Antibody Fv variants against a bacterial glutaredoxin domain-containing protein

Target sequence: MTRGVDEIYVAKGKKAVHLDLKASRPGKAELLALLLGPTGGLRAPTLRVGRTLLVGFNEEAYAKILK

Starting Fv: VH: QVQLPESGPRLVKPSETLSLTCSVSGESDDDDLYQWTWIRQHPGKGLEWIGNILSDGTTYYSPSLKTRLTISIDTSKNQFYLRLNSATAADTAVYYCARKRLDTEQEGYVTLIIDVWGQGTTVTVSS VL: DIVMTQSPLSLPVTPGEPASISCRSSQSLLTSNGTNKLDWYLQKPGQSPQLLIYLASIRFSGVPDRFSGSGSGTYFTLKISRVEAEDVGVYYCMQNHQSPLTFGQGTKVEIK

Structure prediction before any mutation:
Amino acid sequence: MTRGVDEIYVAKGKKAVHLDLKASRPGKAELLALLLGPTGGLRAPTLRVGRTLLVGFNEEAYAKILK
Amino acid sequence: QVQLPESGPRLVKPSETLSLTCSVSGESDDDDLYQWTWIRQHPGKGLEWIGNILSDGTTYYSPSLKTRLTISIDTSKNQFYLRLNSATAADTAVYYCARKRLDTEQEGYVTLIIDVWGQGTTVTVSS
Amino acid sequence: DIVMTQSPLSLPVTPGEPASISCRSSQSLLTSNGTNKLDWYLQKPGQSPQLLIYLASIRFSGVPDRFSGSGSGTYFTLKISRVEAEDVGVYYCMQNHQSPLTFGQGTKVEIK
């Protein structure tokens, strides 16, 4: 588990993929592949809000999590 | 504490392959996300990033080295490797393995940091 | 590639006095969410580099508060408020904004 993170929202086009790390956890390399861009850098933007990680920009996920 | 000793030949002839091993030892947080990293330091000069590898074998290479570069990993041995083909004098450097980690400790902002470095091993490319 | 340029390249210091090192990048390191992807490392004599500051201004765990980082965009500064003998070594800035990661050429801090 990423330290202090229970869930991740990953932007995929206009949609967000929701990962509940308490319910089901991808392998570490698979999880990193969701966080990283094609050159191995962290996707921009990436934010931590409480125990939620927001990966990439998604308007609905930001509205839901950032209020 | 995590340690990342490098090993391999100290002298490589021009046109031959430079090969190094990084052995990962010590305790790591099982929940942390790591990229295993090679960086080199040229004599009297600065540092140069070489590439990263994930535990599933996915690699990210410096564009300037990509055509000569292979990084591989053996998770059963806790080791990752550097191969740099067609060595030249320009490849003479101190080679470091390092650990790149996702840092989520700060509320708001998230980044990748290089938080552990090996001790470095000097490789000389010379006739 | 983003070119990182440090100044000065050599910095002789007297213990107890302040020190300042600058780093310029050929492109902005500011992200869309307001962070600057600029890290500072110290390589003490005979040692490997160690992280001091990340995101331009955040001290890494265990780094004394006499070290501070500031700046935004293309110009950044590392300051040591009161230099101690253990602070000697080569200081590097590094951009973590785009691949490939690139380093400054280093600033050697030594006691005069």

The site includes the target's N-terminus (Met1 to Arg3), a helix running from Lys28 to Leu35, the loop that follows, and a strand from Thr46 to Val49. Initially, CDR-H1 faces the N-terminus and helix, CDR-H2 the helix and loop, and CDR-H3 mainly the strand. Binder residues are prefixed H: or L: and numbered sequentially along each chain, while target residues have no prefix. All structures and binding effects here are computed, and none has been measured. Each variant is built on and compared with the incumbent, the best design so far.

H:D56N is predicted to strengthen binding and becomes the incumbent. This CDR-H2 residue rests against Ala29 either way, but losing its charge may ease the approach to a helix that also carries Glu30. H:Gln35, H:Leu54 and H:Leu102 gain contacts with Leu36, Ala33 and Leu35 respectively, while contacts with Pro45, Leu47 and Val49 lapse.

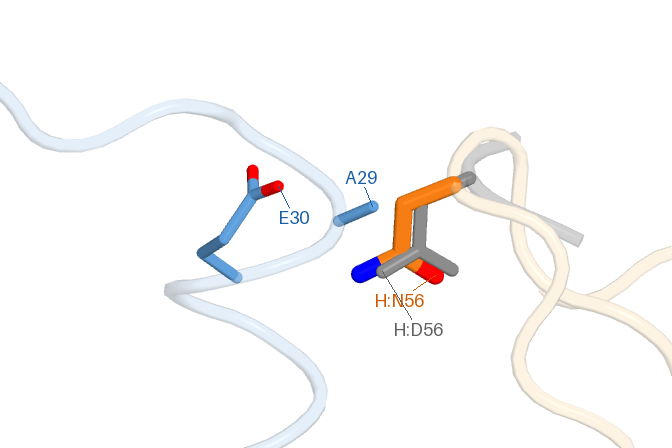
H:D56N beside Ala29 and Glu30, with the old side chain gray, the new one orange and target residues blue. The close-ups each come from a single predicted structure, whose polar contacts are dashed; some don't hold up in repeat predictions, and the text doesn't count them.

H:D31E/H:S55V/H:N56Y/L:S32A is predicted to weaken binding greatly. H:Glu31 still touches Met1 but lacks the aspartate's hydrogen bonds to the Met1 and Thr2 backbone. H:Tyr56 reaches Lys28, H:Val55 and L:Ala32 make no lasting contact, and the helix and loop contacts just gained disappear. No single mutation can be blamed.

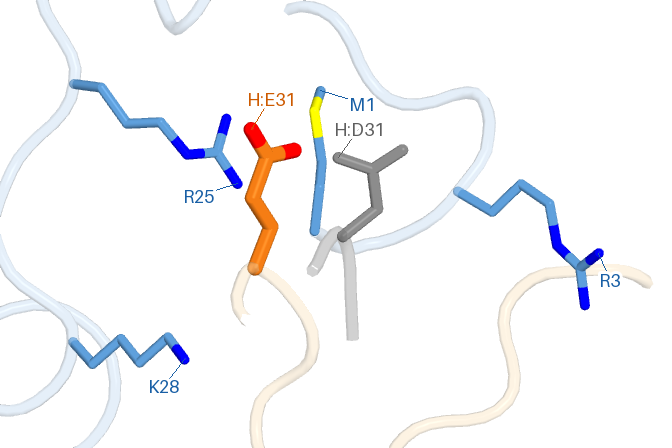
H:D31E with Met1, Arg3, Arg25 and Lys28.

H:Y60M alone brings a large predicted weakening. The CDR-H2 tyrosine lies across Leu36, Pro38, Thr39 and Gly40, whereas methionine keeps only Thr39 and Gly40. A flat ring probably covers this loop better than a flexible chain can.

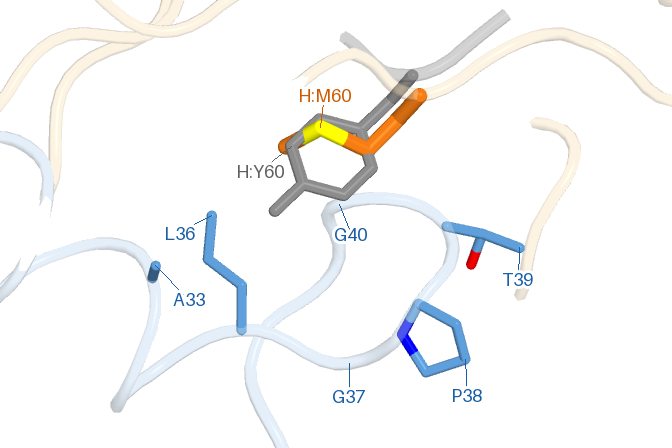
H:Y60M against the loop from Leu36 to Gly40.

With H:D30S/H:D31Q/H:L33W/H:Y34E, all in CDR-H1, predicted binding weakens. H:Trp33 extends the leucine's hydrophobic reach to Ile8, Leu35 and Leu53, and H:Glu34 pairs with Lys28. However, H:Ser30 gives up its own salt bridge and backbone hydrogen bond to Lys28, and H:Gln31 loses the hydrogen bonds to the N-terminus. These losses may outweigh the added burial.

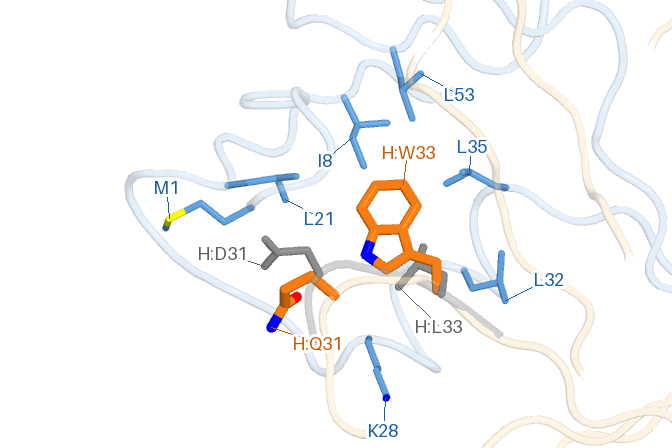
H:L33W and H:D31Q with Met1, Ile8, Lys28, Leu32, Leu35 and Leu53.

H:D30P/H:Q35M/H:S55D/H:T104D leaves predicted binding about the same. H:Pro30 keeps only the backbone bond to Lys28, H:Met35 trades a hydrogen bond to Gly40 for contact with Leu32, and H:Asp55 stays peripheral. In CDR-H3, H:Asp104 forms a salt bridge with Arg48. Gains and losses may cancel, and the incumbent stays.

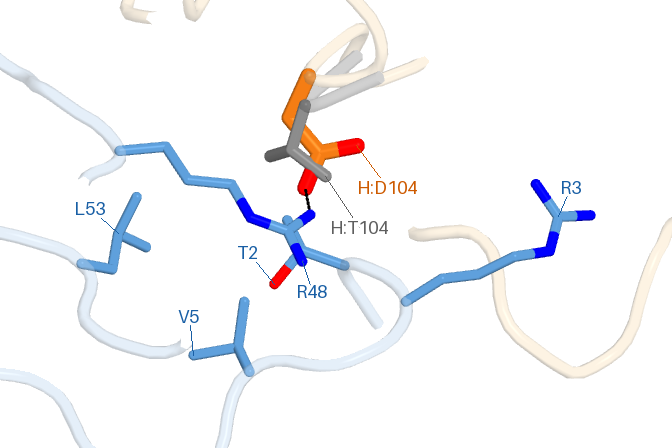
H:T104D with Thr2, Arg3, Val5, Arg48 and Leu53.

H:D29A/H:D32P/H:N56Y/H:Y60E is predicted to weaken binding severely. The model cannot place this variant reliably, so its contacts are unknown. It removes the H:Asp29 salt bridge to Arg3 and replaces the ring at H:60 with a charge, both plausible costs.

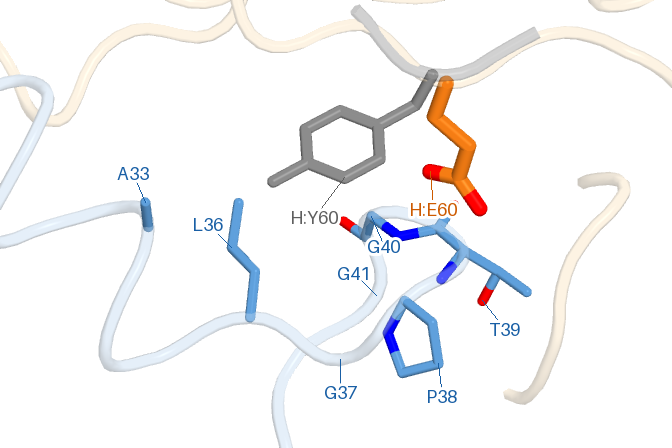
H:Y60E overlaid on the incumbent's pose, near Leu36 to Gly41.

For H:D32Y/H:L33Y/H:T104Y/H:L112Y, the prediction is much weaker binding, again without a dependable complex. H:Leu33 normally fits against Lys28, Leu31 and Leu32, and H:Leu112 against Gly41 and Leu42. Tyrosines may crowd these spots, though their individual effects are unresolved.

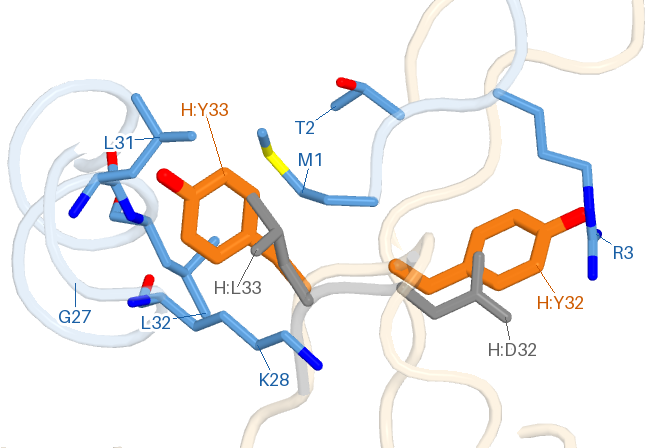
H:L33Y and H:D32Y overlaid on the incumbent's pose, near Met1, Arg3, Lys28, Leu31 and Leu32.

On its own, H:T104D is predicted to weaken binding. The aspartate turns toward Met1 and forms no salt bridge with Arg48, and the threonine's backbone hydrogen bond to Arg48 is lost. H:Glu105 also lets go of Arg3, and H:Val110 of Arg48. The earlier salt bridge apparently depends on the accompanying mutations.

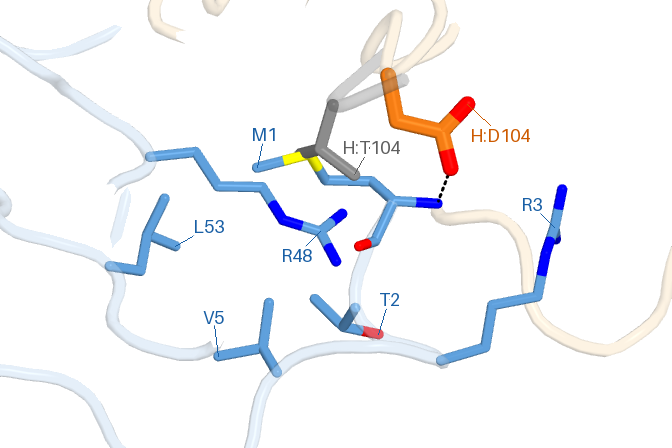
H:T104D with Met1, Thr2, Arg3, Val5 and Arg48.

H:E107H makes little predicted difference and is not kept. The CDR-H3 glutamate's hydrogen bond to the Gly50 backbone gives way to a glancing contact with Arg48, suggesting that this bond contributes little.

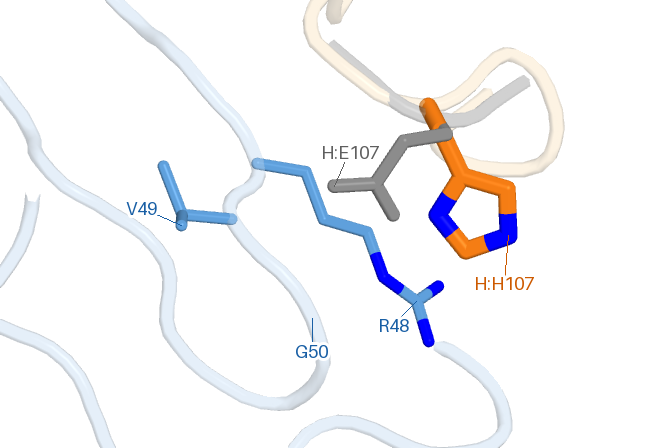
H:E107H beside Arg48, Val49 and Gly50.

H:Q35M/H:Y60F/H:E105R/H:G108Y is predicted to strengthen binding and becomes the incumbent. H:Met35 gives up the Gly40 hydrogen bond and lies against Leu32 as well as Leu36, a reasonable match for nonpolar surface. H:Phe60 keeps the tyrosine's loop contacts, so the hydroxyl appears dispensable, and H:Tyr108 preserves the backbone pairing with Arg48. H:Arg105 replaces a salt bridge to Arg3 with a nearby like charge, which should be unfavorable. The contacts do not fully explain the gain, which belongs to the set.

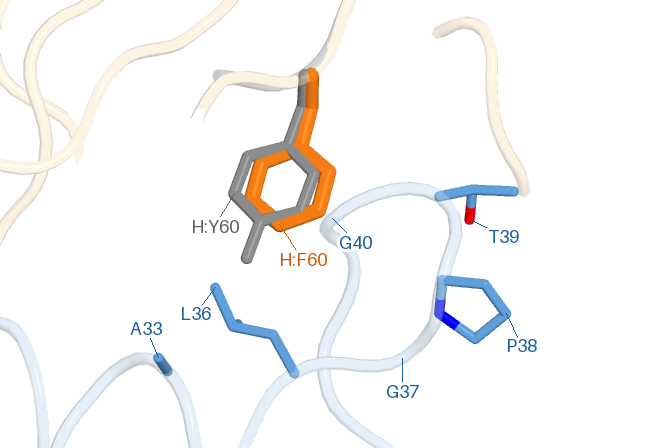
H:Y60F against the loop from Leu36 to Gly40.

A large predicted weakening follows H:S55R/H:F60M/H:Y108M/H:L112H, which has no reliable placement. Losing the ring at H:60 echoes the earlier methionine result, and histidine may suit Leu42 less well than leucine does.

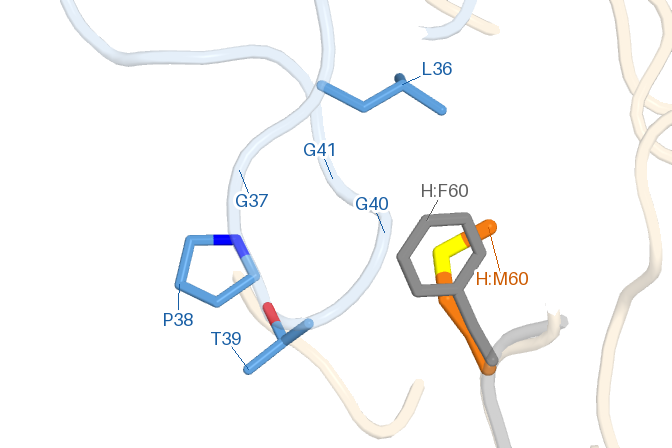
H:F60M overlaid on the incumbent's pose, near Leu36 to Gly41.

H:D31N/H:D32L is also predicted to weaken binding sharply, leaving the complex uncertain. In the incumbent, H:Asp31 pairs with the Met1 and Thr2 backbone and touches Arg3, while H:Asp32 only skims the surface. Their negative charge may matter near Arg3 and Lys28, or they may set the shape of CDR-H1.

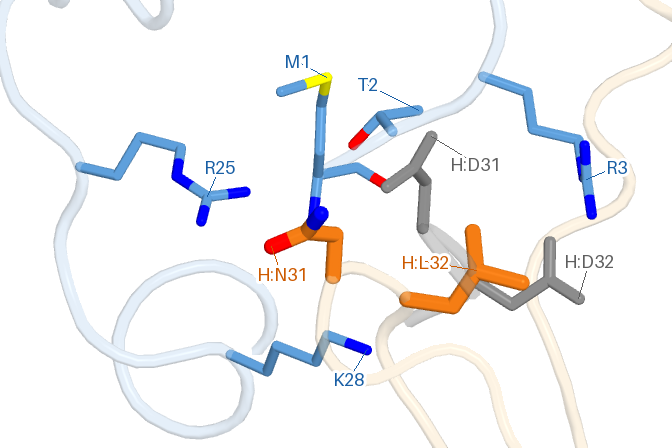
H:D31N and H:D32L overlaid on the incumbent's pose, near Met1, Thr2, Arg3 and Lys28.

Predicted binding is essentially unchanged by H:D30E/H:T104F/H:Q106H/L:N33D, so the incumbent stays. H:Glu30 and H:Phe104 retain their backbone hydrogen bonds to Lys28 and Arg48. The phenylalanine exchanges Thr2 and Arg3 contacts for Met1 and Val5, and H:His106 remains marginal. In CDR-L1, L:Asp33 shifts from Thr46 and Leu47 to Pro45.

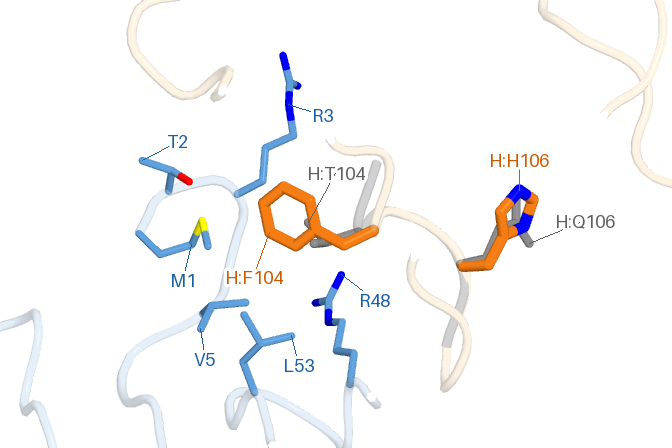
H:T104F and H:Q106H with Met1, Arg3, Val5 and Arg48.

H:L54F/H:F60Y/H:L102S/H:Q106E is predicted to weaken binding greatly and yields no trustworthy complex. Tyrosine has already been accommodated at H:60, so suspicion falls elsewhere. Phenylalanine may overfill the place of H:Leu54 among Ala29, Leu32, Ala33 and Leu36, and serine removes the hydrophobic side chain that H:Leu102 offers Leu35 and Leu42.

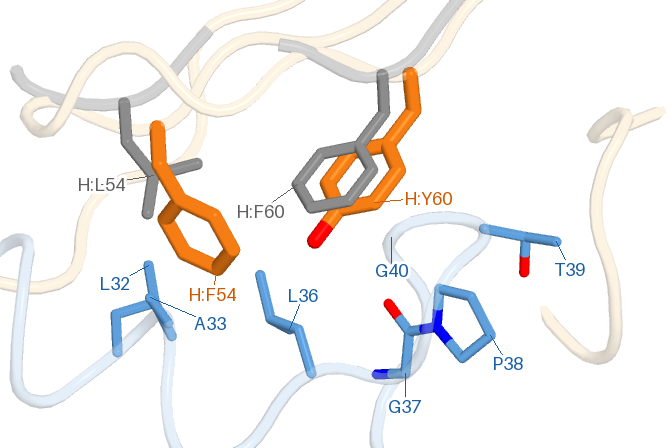
H:F60Y and H:L54F overlaid on the incumbent's pose, near Leu32, Ala33, Leu36 and Pro38.

H:Y109K/L:N33D is predicted to strengthen binding and takes over as incumbent. L:Asp33 keeps the asparagine's hydrogen bond to the Thr46 backbone and its Leu47 contact, and adds Pro45. Neither residue at H:109 touches the target consistently, and H:Leu102 loses Leu42. Since L:N33D also appears in a neutral variant, the lysine may help indirectly, but neither mutation is isolated.

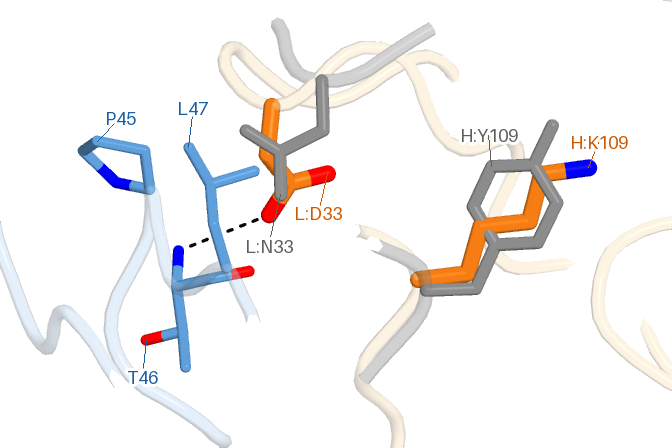
L:N33D and H:Y109K with Pro45, Thr46 and Leu47.

H:D30P has no appreciable predicted effect and is not adopted. As before, proline keeps the backbone hydrogen bond to Lys28 and drops the salt bridge, so that ion pair seems expendable.

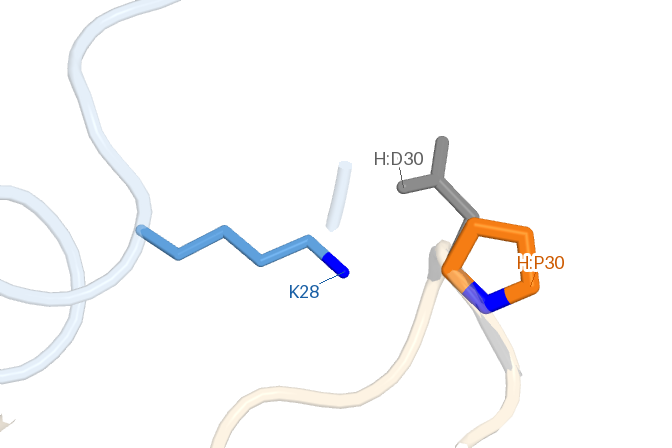
H:D30P beside Lys28.

Much weaker binding is predicted for H:D32W/H:S55Y/H:L102W/H:Y108T, whose placement is unreliable. It removes the salt bridge H:Asp32 now makes with Arg3 and the H:Tyr108 ring beside Val49, and puts a bulky tryptophan where H:Leu102 meets Leu35. Any of these could contribute.

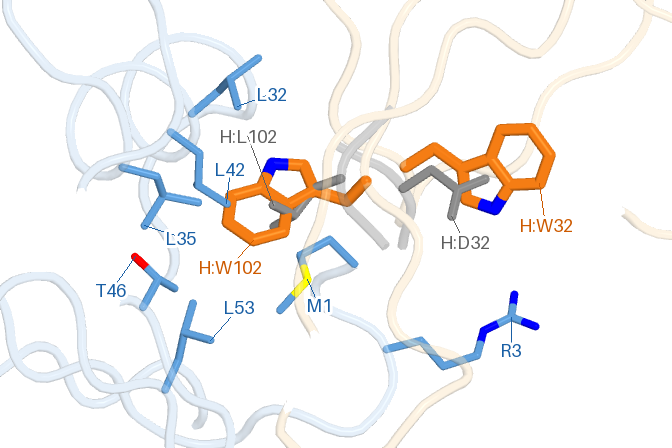
H:L102W and H:D32W overlaid on the incumbent's pose, near Arg3, Leu32, Leu35 and Leu42.

The best design overall carries H:Q35M/H:D56N/H:Y60F/H:E105R/H:G108Y/H:Y109K/L:N33D. Its interface is modelled with confidence, and it is predicted to bind far more strongly than the starting Fv.

Final Fv: VH: QVQLPESGPRLVKPSETLSLTCSVSGESDDDDLYMWTWIRQHPGKGLEWIGNILSNGTTFYSPSLKTRLTISIDTSKNQFYLRLNSATAADTAVYYCARKRLDTRQEYKVTLIIDVWGQGTTVTVSS VL: DIVMTQSPLSLPVTPGEPASISCRSSQSLLTSDGTNKLDWYLQKPGQSPQLLIYLASIRFSGVPDRFSGSGSGTYFTLKISRVEAEDVGVYYCMQNHQSPLTFGQGTKVEIK

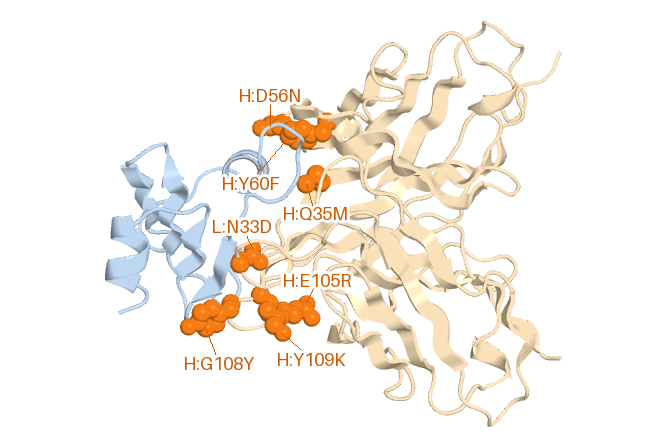
The final complex, with the target pale blue, the binder pale orange and side chains that differ from the start as orange spheres.

The predictions favor nonpolar cover for the helix and adjoining loop: an aromatic ring at H:60 over Leu36 to Gly40, with medium-sized hydrophobic side chains at H:33, H:35, H:54 and H:102. At H:56, asparagine is preferred to aspartate. Near Met1 and Arg3, they favor keeping the aspartates at H:29, H:31 and H:32, although this rests on combined mutations. Along the strand, the design relies on backbone hydrogen bonds from H:104 and H:108 to Arg48 and from L:Asp33 to Thr46, with H:Val110 and H:Leu112 supplying hydrophobic contact around Leu42.

H:30 and H:107 tolerate the single mutations tried. The predictions argue against methionine at H:60, a lone aspartate at H:104, stripping charge from H:31 and H:32 together, and introducing several bulky aromatics at once around the hydrophobic contacts.